Student: The target is the acetolactate synthase small subunit from Clostridiaceae, and its sequence is: MNRILFVEVNNQPEVLMRVVGLLRRRAFHMKSISMVETENPSLAHLMITTKEDDYNIERAMYLIEKIVDVHHVKTMEEALSEHAVTKETDLYRVM
The binder is a minibinder of 84 residues, and its starting sequence is: SELRAEQEALASIVLELLREAQSDPALAAEYDELLEDFADAFEEIEEEGEESGDEEETERRLLRLFAESDAEFRALLRRHRAAQ

This is the structural model for those sequences.
């Protein structure tokens, strides 16, 4: 089953290569990975698609969070949950 | 800026080559070696820059590293595709 990790990082190639290098050394399979600049051009989001099991995913997230210039790591499920809450809040405010 | 353009180019080729490296063990070995070489060189430049305090020289060395690494990854990609 495809899972998606969202990793917020400094927008620099060295942090990308640290994340990729870590995952390569752990034999963590990355079905796809992209790096997209955020509204803050100093920050980027890595989106990593994988078929790894939950144990390997949780371990990878834990290790990635420790890398210098990595700010936080979330699963797609976590990001969608946060998005749904934000949308509800925005509707309430408009009204 | 020239630094930003070099950084984007390097990131782009690293991500492009990763997909192929994960399905070809020989390519993976060379790819992983390039990642390790970059990490080692980057750490050395940062450590020597901290000791010297010469920020301008450190930036020049980083620009060179980014360009050289980009060239190495692109050469690896070309060799791999030529063998296909």
């Amino acid at each position: 089953m495809n899972r998606i990790l969202f990793v917020e990082v400094n927008n620099q190639p060295e942090v990308l290569m640290r994340v990729v290098g870590l995952l390569r050394r752990r034999a963590f399979h990355m079905k796809s990975i992209s790096m997209v600049e955020t509204e803050n051009p100093s920050l980027a989001h890595l989106m990593i698609t994988t078929k790894e099991d939950d144990y390997n995913i949780e371990r990878a997230m834990y290790l990635i969070e420790k890398i210098v210039d990595v700010h936080h790591v979330k699963t797609m499920e976590e990001a969608l949950s946060e998005h749904a809450v934000t949308k509800e809040t925005d509707l309430y405010r408009v009204m | 800026s020239e630094l930003r353009a070099e950084q984007e180019a390097l990131a782009s080729i690293v991500l492009e080559l990763l997909r192929e490296a994960q399905s070809d063990p020989a390519l993976a070995a060379e790819y992983d070696e390039l990642l390790e070489d970059f990490a080692d060189a980057f750490e050395e430049i940062e450590e020597e820059g901290e000791e010297s305090g010469d920020e301008e020289e450190t930036e020049r060395r980083l620009l060179r590293l980014f360009a050289e690494s980009d060239a190495e990854f692109r050469a690896l990609l070309r060799r791999h595709r030529a063998a296909q």
Every structure and every binding outcome here comes from computation, and none has been measured.

Student: Step 1 is Y31H/L35Y, both in the binder's helix 2. In the starting design, Tyr31 packs on the target's Val20 and Leu35 packs on its Met17. How does the double variant bind compared with the best design so far?

Tutor: It is predicted to bind far more weakly, so the starting design stays the best. The model finds no reliable placement for either new side chain. Both swaps put a more polar group against a greasy residue, which may be part of the trouble, but the pair can't tell us which one matters more.

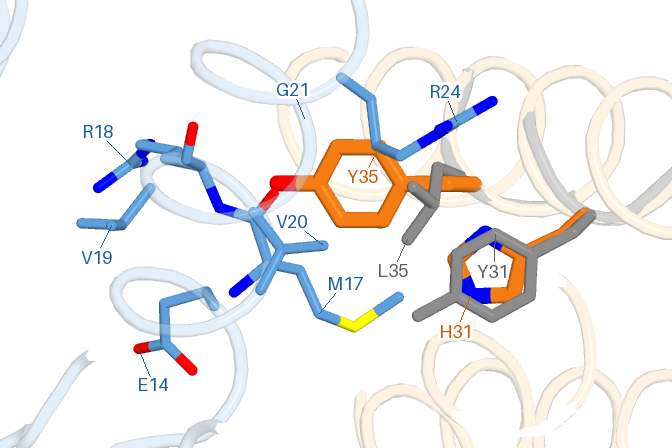
Close-up of Y31H/L35Y laid onto the earlier design's pose, with the old side chains gray, the new ones orange and target residues including Met17, Val20 and Arg24 blue. The close-ups each come from a single predicted structure, whose polar contacts are dashed; the text counts only contacts that most of the models share.

Student: Step 2 is L10Y/A28D. Leu10, in helix 1, packs on the target's Pro13 and Met17. Ala28, in helix 2, only grazes Arg24. I'm worried this might wreck binding. Should I be?

Tutor: Yes, binding is predicted to worsen a great deal, and the swap is dropped. No dependable contacts can be read for Tyr10 or Asp28. Tyrosine is much bulkier than leucine, so it may not fit where Leu10 sits. Asp28 could in principle attract Arg24, but nothing shows that it does, and its share of the loss is unknown.

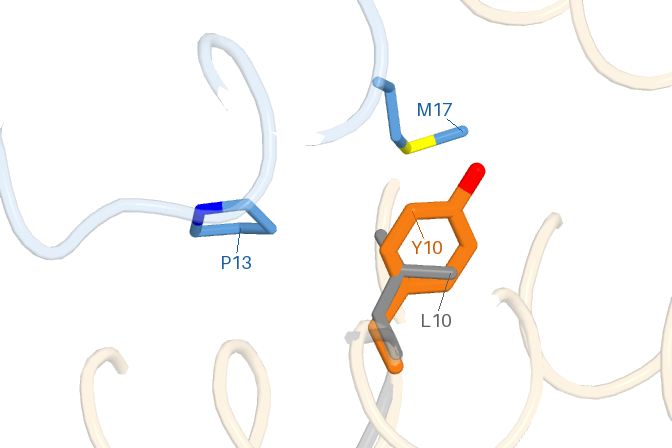
Close-up of L10Y laid onto the earlier design's pose, with the target's Pro13 and Met17.

Student: Step 3 is L10F/L15V, both in helix 1. Leu10 is on Pro13 and Met17 as before, and Leu15 packs on the target's Leu16, Ile33 and Ser34. Stronger binder, weaker binder, or no change?

Tutor: Weaker binder, by a wide margin in the predictions. The best design so far is still the starting one. The modelled complex is too uncertain to give contacts for Phe10 or Val15. One swap adds bulk and the other removes it, so a likely reading is that this greasy patch is sensitive to size, though the two effects can't be separated.

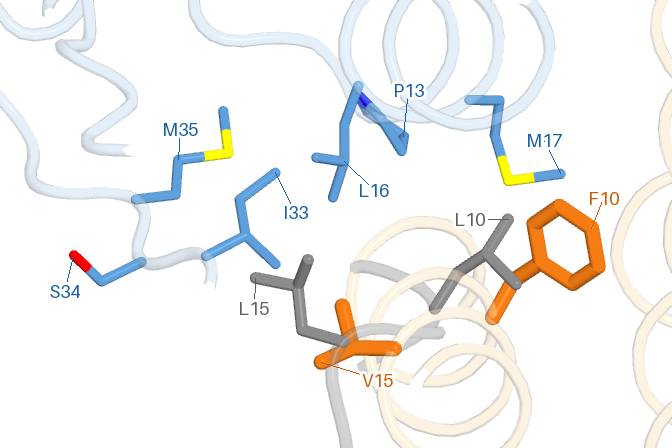
Close-up of L10F/L15V, with target residues including Pro13, Leu16, Met17 and Ile33.

Student: Step 4 is D32L/F73W. Asp32, in helix 2, packs on the target's Arg24 and forms a salt bridge with it. Phe73, in helix 3, packs on Met17. How does this variant compare?

Tutor: The prediction is much weaker binding than the best design so far, which stays as it was. Neither Leu32 nor Trp73 gets a trustworthy position. Leucine has no charge to offer Arg24, so losing the salt bridge probably hurts, but the larger ring at 73 changes at the same time and may share the blame.

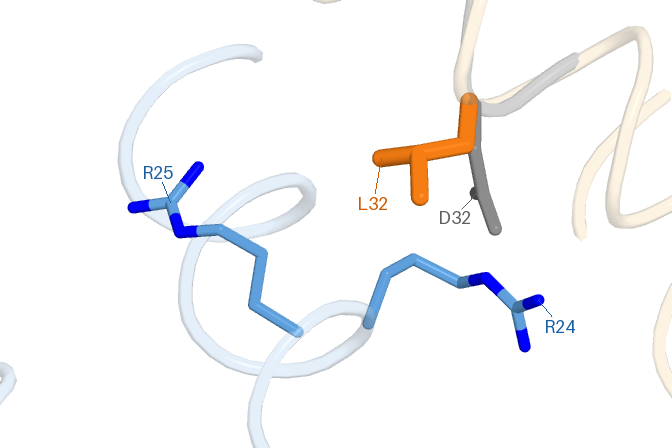
Close-up of D32L laid onto the earlier design's pose, with the target's Arg24 and Arg25.

Student: Step 5 is R4D/L18K, both in helix 1. Arg4 makes a salt bridge with the target's Glu37, while Leu18 packs on Val20, Arg24 and Met30. Should I be worried about this one?

Tutor: Yes, the predicted loss is large, and the swap isn't kept. The model can't settle where Asp4 or Lys18 goes. Charge offers a plausible reason: Asp4 brings a negative group towards the negative Glu37, and Lys18 brings a positive one towards the positive Arg24. How much each contributes is open.

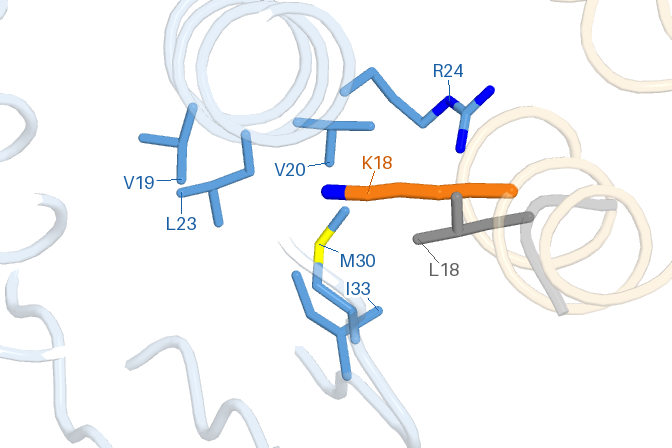
Close-up of L18K laid onto the earlier design's pose, with target residues including Val20, Arg24 and Met30.

Student: Step 6 is L18M/Q22Y, again in helix 1. Leu18 has the contacts I just listed. Gln22 packs on the target's His29 and Met30, and its side chain hydrogen-bonds to the backbone of Met30. Which bin?

Tutor: Weaker binder, and again the computed drop is large. The best design so far is unchanged. No firm contacts emerge for Met18 or Tyr22. Methionine is a mild change from leucine, whereas tyrosine is much bigger than glutamine and may not keep its hydrogen bond. That makes Q22Y the more obvious suspect, but only a suspect.

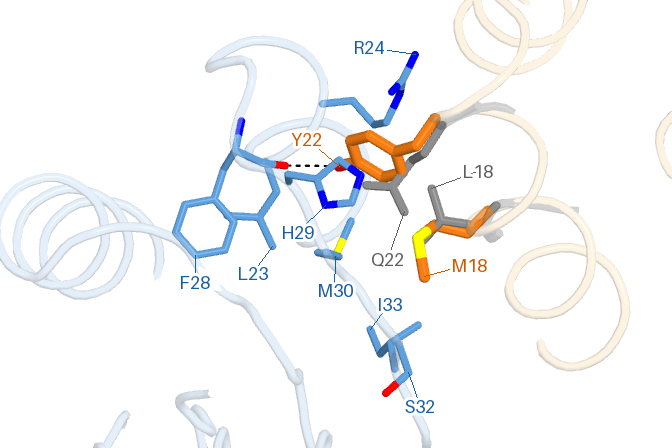
Close-up of L18M/Q22Y, with target residues including Arg24, His29, Met30 and Ile33.

Student: Step 7 is a single swap, F42Y, in helix 2. Phe42 packs on the target's Glu14. How does the variant bind compared with the best design so far?

Tutor: About the same, by prediction, so the swap isn't carried forward. Tyr42 still packs on Glu14 and adds a hydrogen bond to it, as its hydroxyl allows. Meanwhile the binder's Leu10 and Phe66 both lose their packing on Pro13. The gain and the losses may roughly cancel.

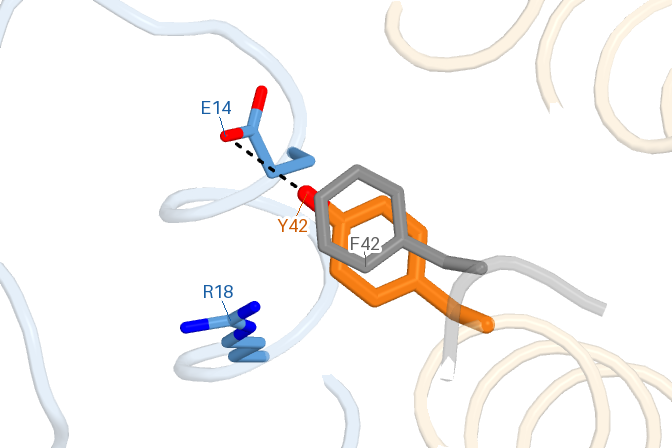
Close-up of F42Y, with the target's Glu14 and Arg18.

Student: Step 8 is R4H/F66I. Arg4, in helix 1, has the salt bridge with the target's Glu37, and Phe66, in helix 3, packs on Pro13. I'm worried that this could wreck binding. Should I be?

Tutor: No, it is predicted to improve binding, and this variant becomes the best design so far. That is surprising from the direct contacts: His4 only grazes Asn11 and Glu37, and Ile66 has no steady contact with the target. The gains are elsewhere. Leu35 now also packs on Val20, Phe38 on Pro13, and Glu43 forms a salt bridge with Arg18. Why these two swaps lead there isn't clear from the contacts.

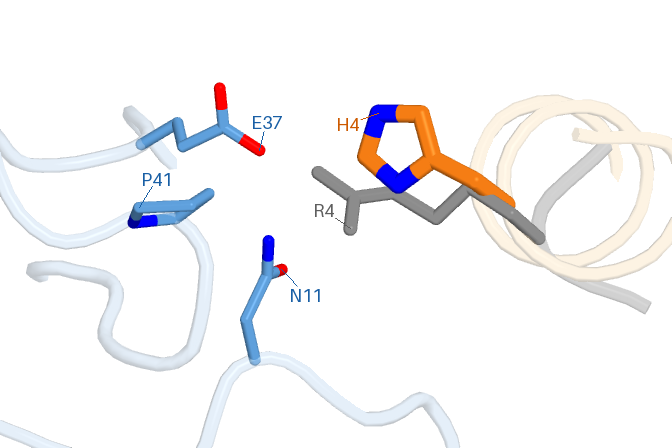
Close-up of R4H, with the target's Asn11, Glu37 and Pro41.

Student: Step 9 is D32N/F38W, made on that new best design. Both sit in helix 2. Asp32 holds its salt bridge with the target's Arg24, and Phe38 packs on Pro13, Glu14 and Met17. Stronger, weaker, or no change?

Tutor: Weaker binder, far weaker in the predictions, so the R4H/F66I design remains the best. The model is unsure of the pose for both Asn32 and Trp38. Asparagine is close to aspartate in size but carries no charge, so the missing attraction to Arg24 is a fair guess. The bulkier tryptophan could matter just as much.

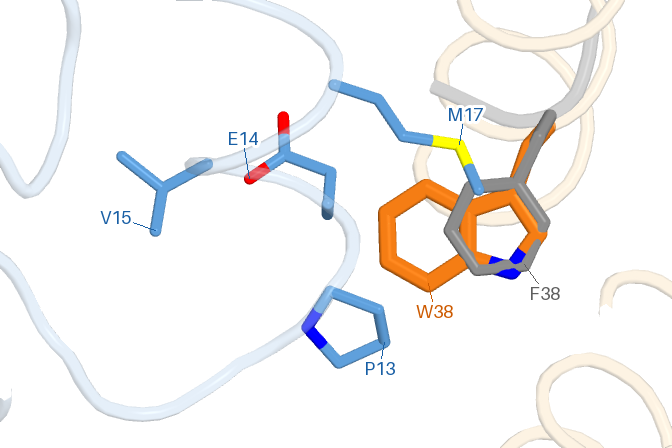
Close-up of F38W laid onto the earlier design's pose, with the target's Pro13, Glu14, Val15 and Met17.

Student: Step 10 is L10I/F42L. Leu10 packs on the target's Pro13 and Met17, and Phe42 on Glu14. How does it compare with the best design so far?

Tutor: Its predicted binding is about equal, and it isn't carried forward. Ile10 keeps Pro13 but loses Met17. Leu42 keeps Glu14 and adds Arg18. Around them, the binder's Tyr31 packs on Val20, Leu62 packs on Glu14, and the salt bridge to Arg18 passes from Glu43 to Glu46, while Phe38 leaves Pro13. Both new residues are still greasy and no larger than the old ones, which may be why the change is tolerated.

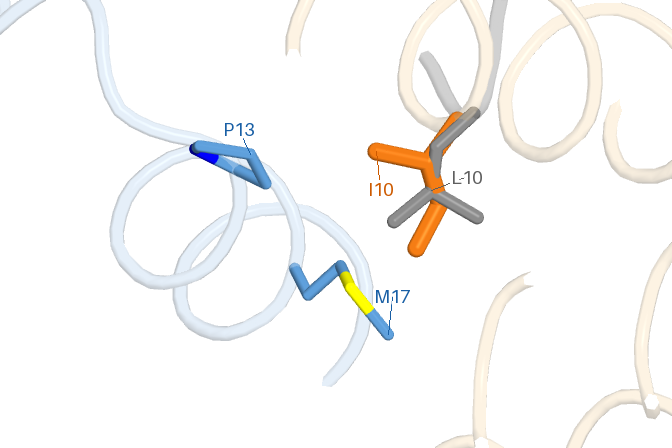
Close-up of L10I, with the target's Pro13 and Met17.

Student: Step 11 is Q22E/F42K. Gln22 packs on the target's His29 and Met30 and hydrogen-bonds to Met30's backbone, and Phe42 packs on Glu14. Is this one to worry about?

Tutor: Yes, binding is predicted to be much worse, and the best design so far stands. Neither Glu22 nor Lys42 has a pose worth reading. Each swap places a charge where a neutral side chain worked, which is a possible cause. Lys42 might have paired with Glu14, but there is no sign that this rescues anything.

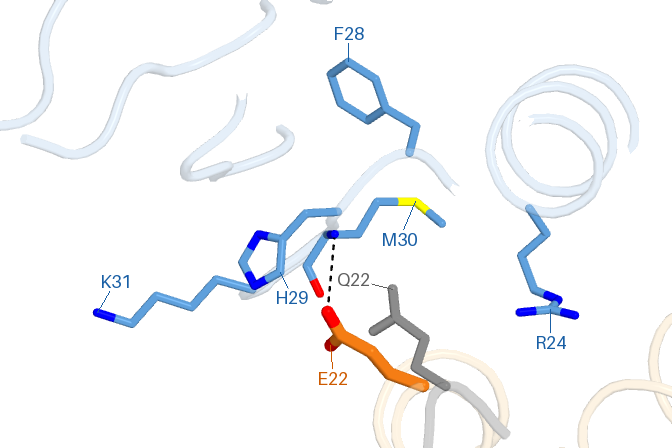
Close-up of Q22E, with target residues including Arg24, His29 and Met30.

Student: Step 12 is A28E alone. Ala28, in helix 2, just grazes the target's Arg24. Which bin does it go in?

Tutor: Weaker binder, by a large predicted margin, so it is dropped. Yet Glu28 does what one might hope for: it packs on Arg24 and forms a salt bridge with it. The only listed loss is Leu10's packing on Pro13, which hardly seems enough. The contacts don't explain this result, and it shows that an added salt bridge doesn't guarantee a better prediction.

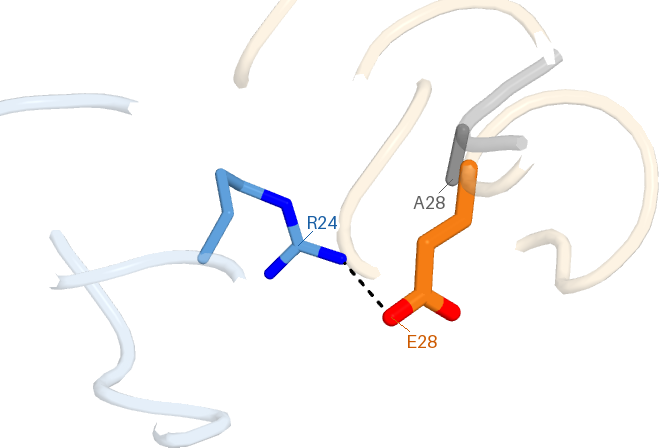
Close-up of A28E, with the target's Arg24.

Student: Step 13 is Q7E/A28G. Gln7, in helix 1, packs on the target's Pro13, and Ala28 is the residue near Arg24 again. How does this variant bind compared with the best design so far?

Tutor: More tightly, according to the predictions, and it becomes the new best design. Glu7 still packs on Pro13. The backbones of Gly28 and of Ala21 now each hydrogen-bond to Arg24, though Leu18 gives up its packing on Val20. Glycine's small size may allow a closer approach to Arg24, but with two swaps made together, neither can take the credit.

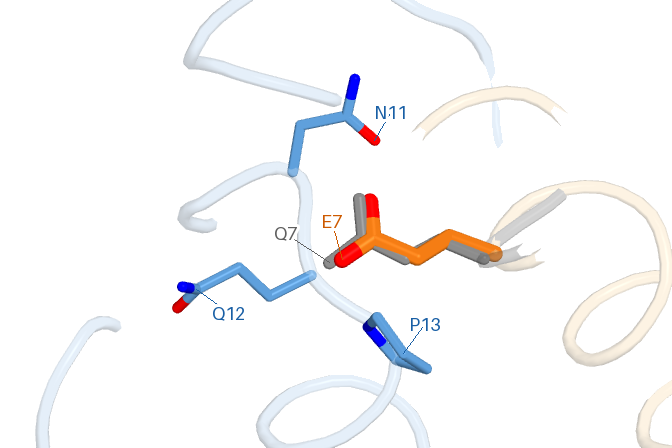
Close-up of Q7E, with the target's Asn11, Gln12 and Pro13.

Student: Step 14 is L15W/A39D, on the updated design. Leu15 packs on the target's Leu16 and Ile33, and Ala39, in helix 2, packs on Arg18. Does this put binding at risk?

Tutor: Yes, the model expects much weaker binding, and the swap isn't kept. Locally it looks rich: Trp15 reaches Leu16, Ile33, Ser34 and Met35, and Asp39 adds a salt bridge to Arg18. But the whole pose shifts. Leu10 loses Pro13, Leu18 loses Arg24, and Ala21's backbone bond to Arg24 goes. Tryptophan's bulk may force the shift, though A39D could contribute.

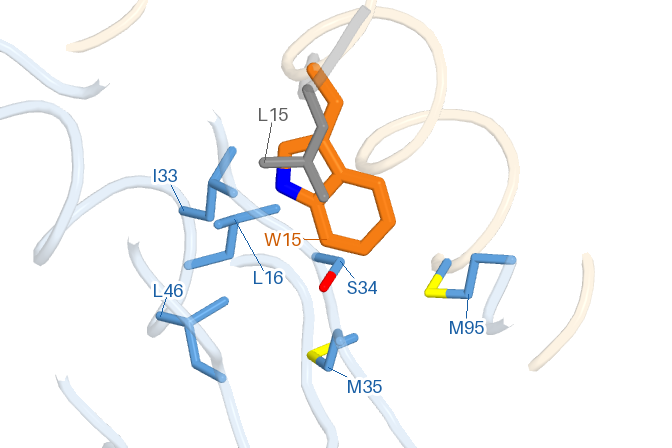
Close-up of L15W, with target residues including Leu16, Ile33, Ser34 and Met35.

Student: Step 15 is Y31R alone. Tyr31, in helix 2, now packs on the target's Val20 and Arg24. Stronger binder, weaker binder, or no change?

Tutor: Weaker binder, and the predicted drop is large, so the Q7E/A28G design stays the best. Arg31 has no settled position in the model. Here only one residue changes, so the loss belongs to this swap. The likely reason is that a positive side chain is a poor neighbour for the positive Arg24.

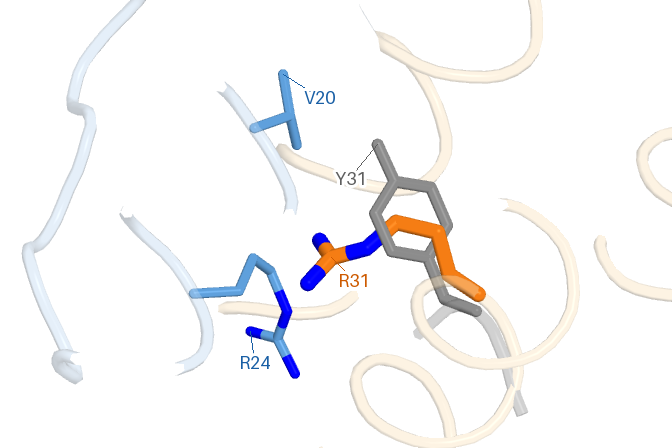
Close-up of Y31R laid onto the earlier design's pose, with the target's Val20 and Arg24.

Student: Step 16 is A39G alone. Ala39, in helix 2, packs on the target's Arg18. How does the variant compare with the best design so far?

Tutor: It is predicted to bind more tightly, and it becomes the best design. Gly39 itself has no steady contact with the target. Instead, Val14 now packs on Met17 and Leu18 regains Val20, while Phe38 leaves Pro13. The smaller residue may let the helices settle a little differently, but that is a guess.

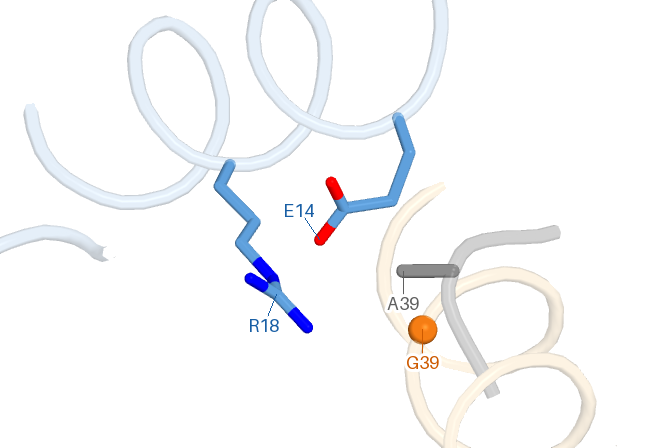
Close-up of A39G, with the target's Glu14 and Arg18.

Student: So which design is the best overall?

Tutor: The one from step 16, which was the last. It carries R4H, Q7E, A28G, A39G and F66I, and is predicted to bind far better than the starting design. Its sequence is: SELHAEEEALASIVLELLREAQSDPALGAEYDELLEDFGDAFEEIEEEGEESGDEEETERRLLRLIAESDAEFRALLRRHRAAQ

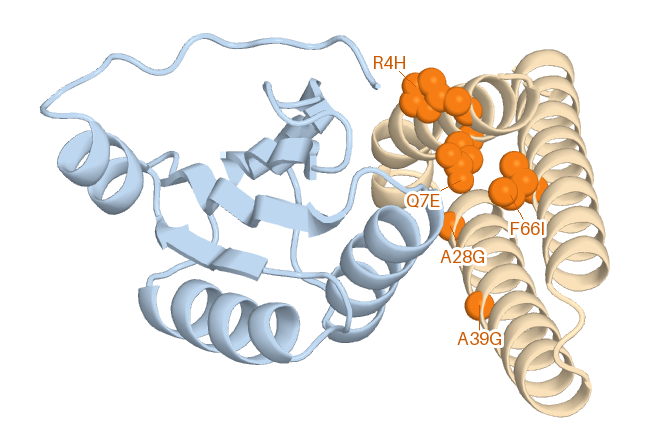
The whole final complex, with the target pale blue, the binder pale orange and the side chains that differ from the start shown as orange spheres.

Student: What does this target want from a binder, then?

Tutor: The predictions favor a greasy core on helix 1, where Leu10, Val14, Leu15 and Leu18 cover the target's Pro13, Met17, Leu16, Ile33, Val20 and Met30. Position 10 tolerates isoleucine, but aromatic rings there appear only in losing pairs. At 15, both smaller valine and larger tryptophan do too, so leucine is the safer choice.

On helix 2, keep Leu35 and Phe38 against Met17, with Phe73 of helix 3 beside them. Position 42 accepts phenylalanine, tyrosine or probably leucine, while lysine appears only in a losing pair. Near Arg24, keep Asp32 for its negative charge and Tyr31 for its neutral ring; arginine at 31 is clearly disfavored. Gln22 suits His29 and Met30, and its replacements fare badly, though always alongside another swap.

Small residues look best at 28 and 39. Glycine helps at 39 on its own and at 28 as part of a pair, whereas glutamate at 28 hurts even with a salt bridge. Finally, Arg4's salt bridge and Phe66's packing seem dispensable, at least when both are replaced together. Avoid extra bulk in the core, positive charge near Arg24, and judging a swap by its own new contacts alone.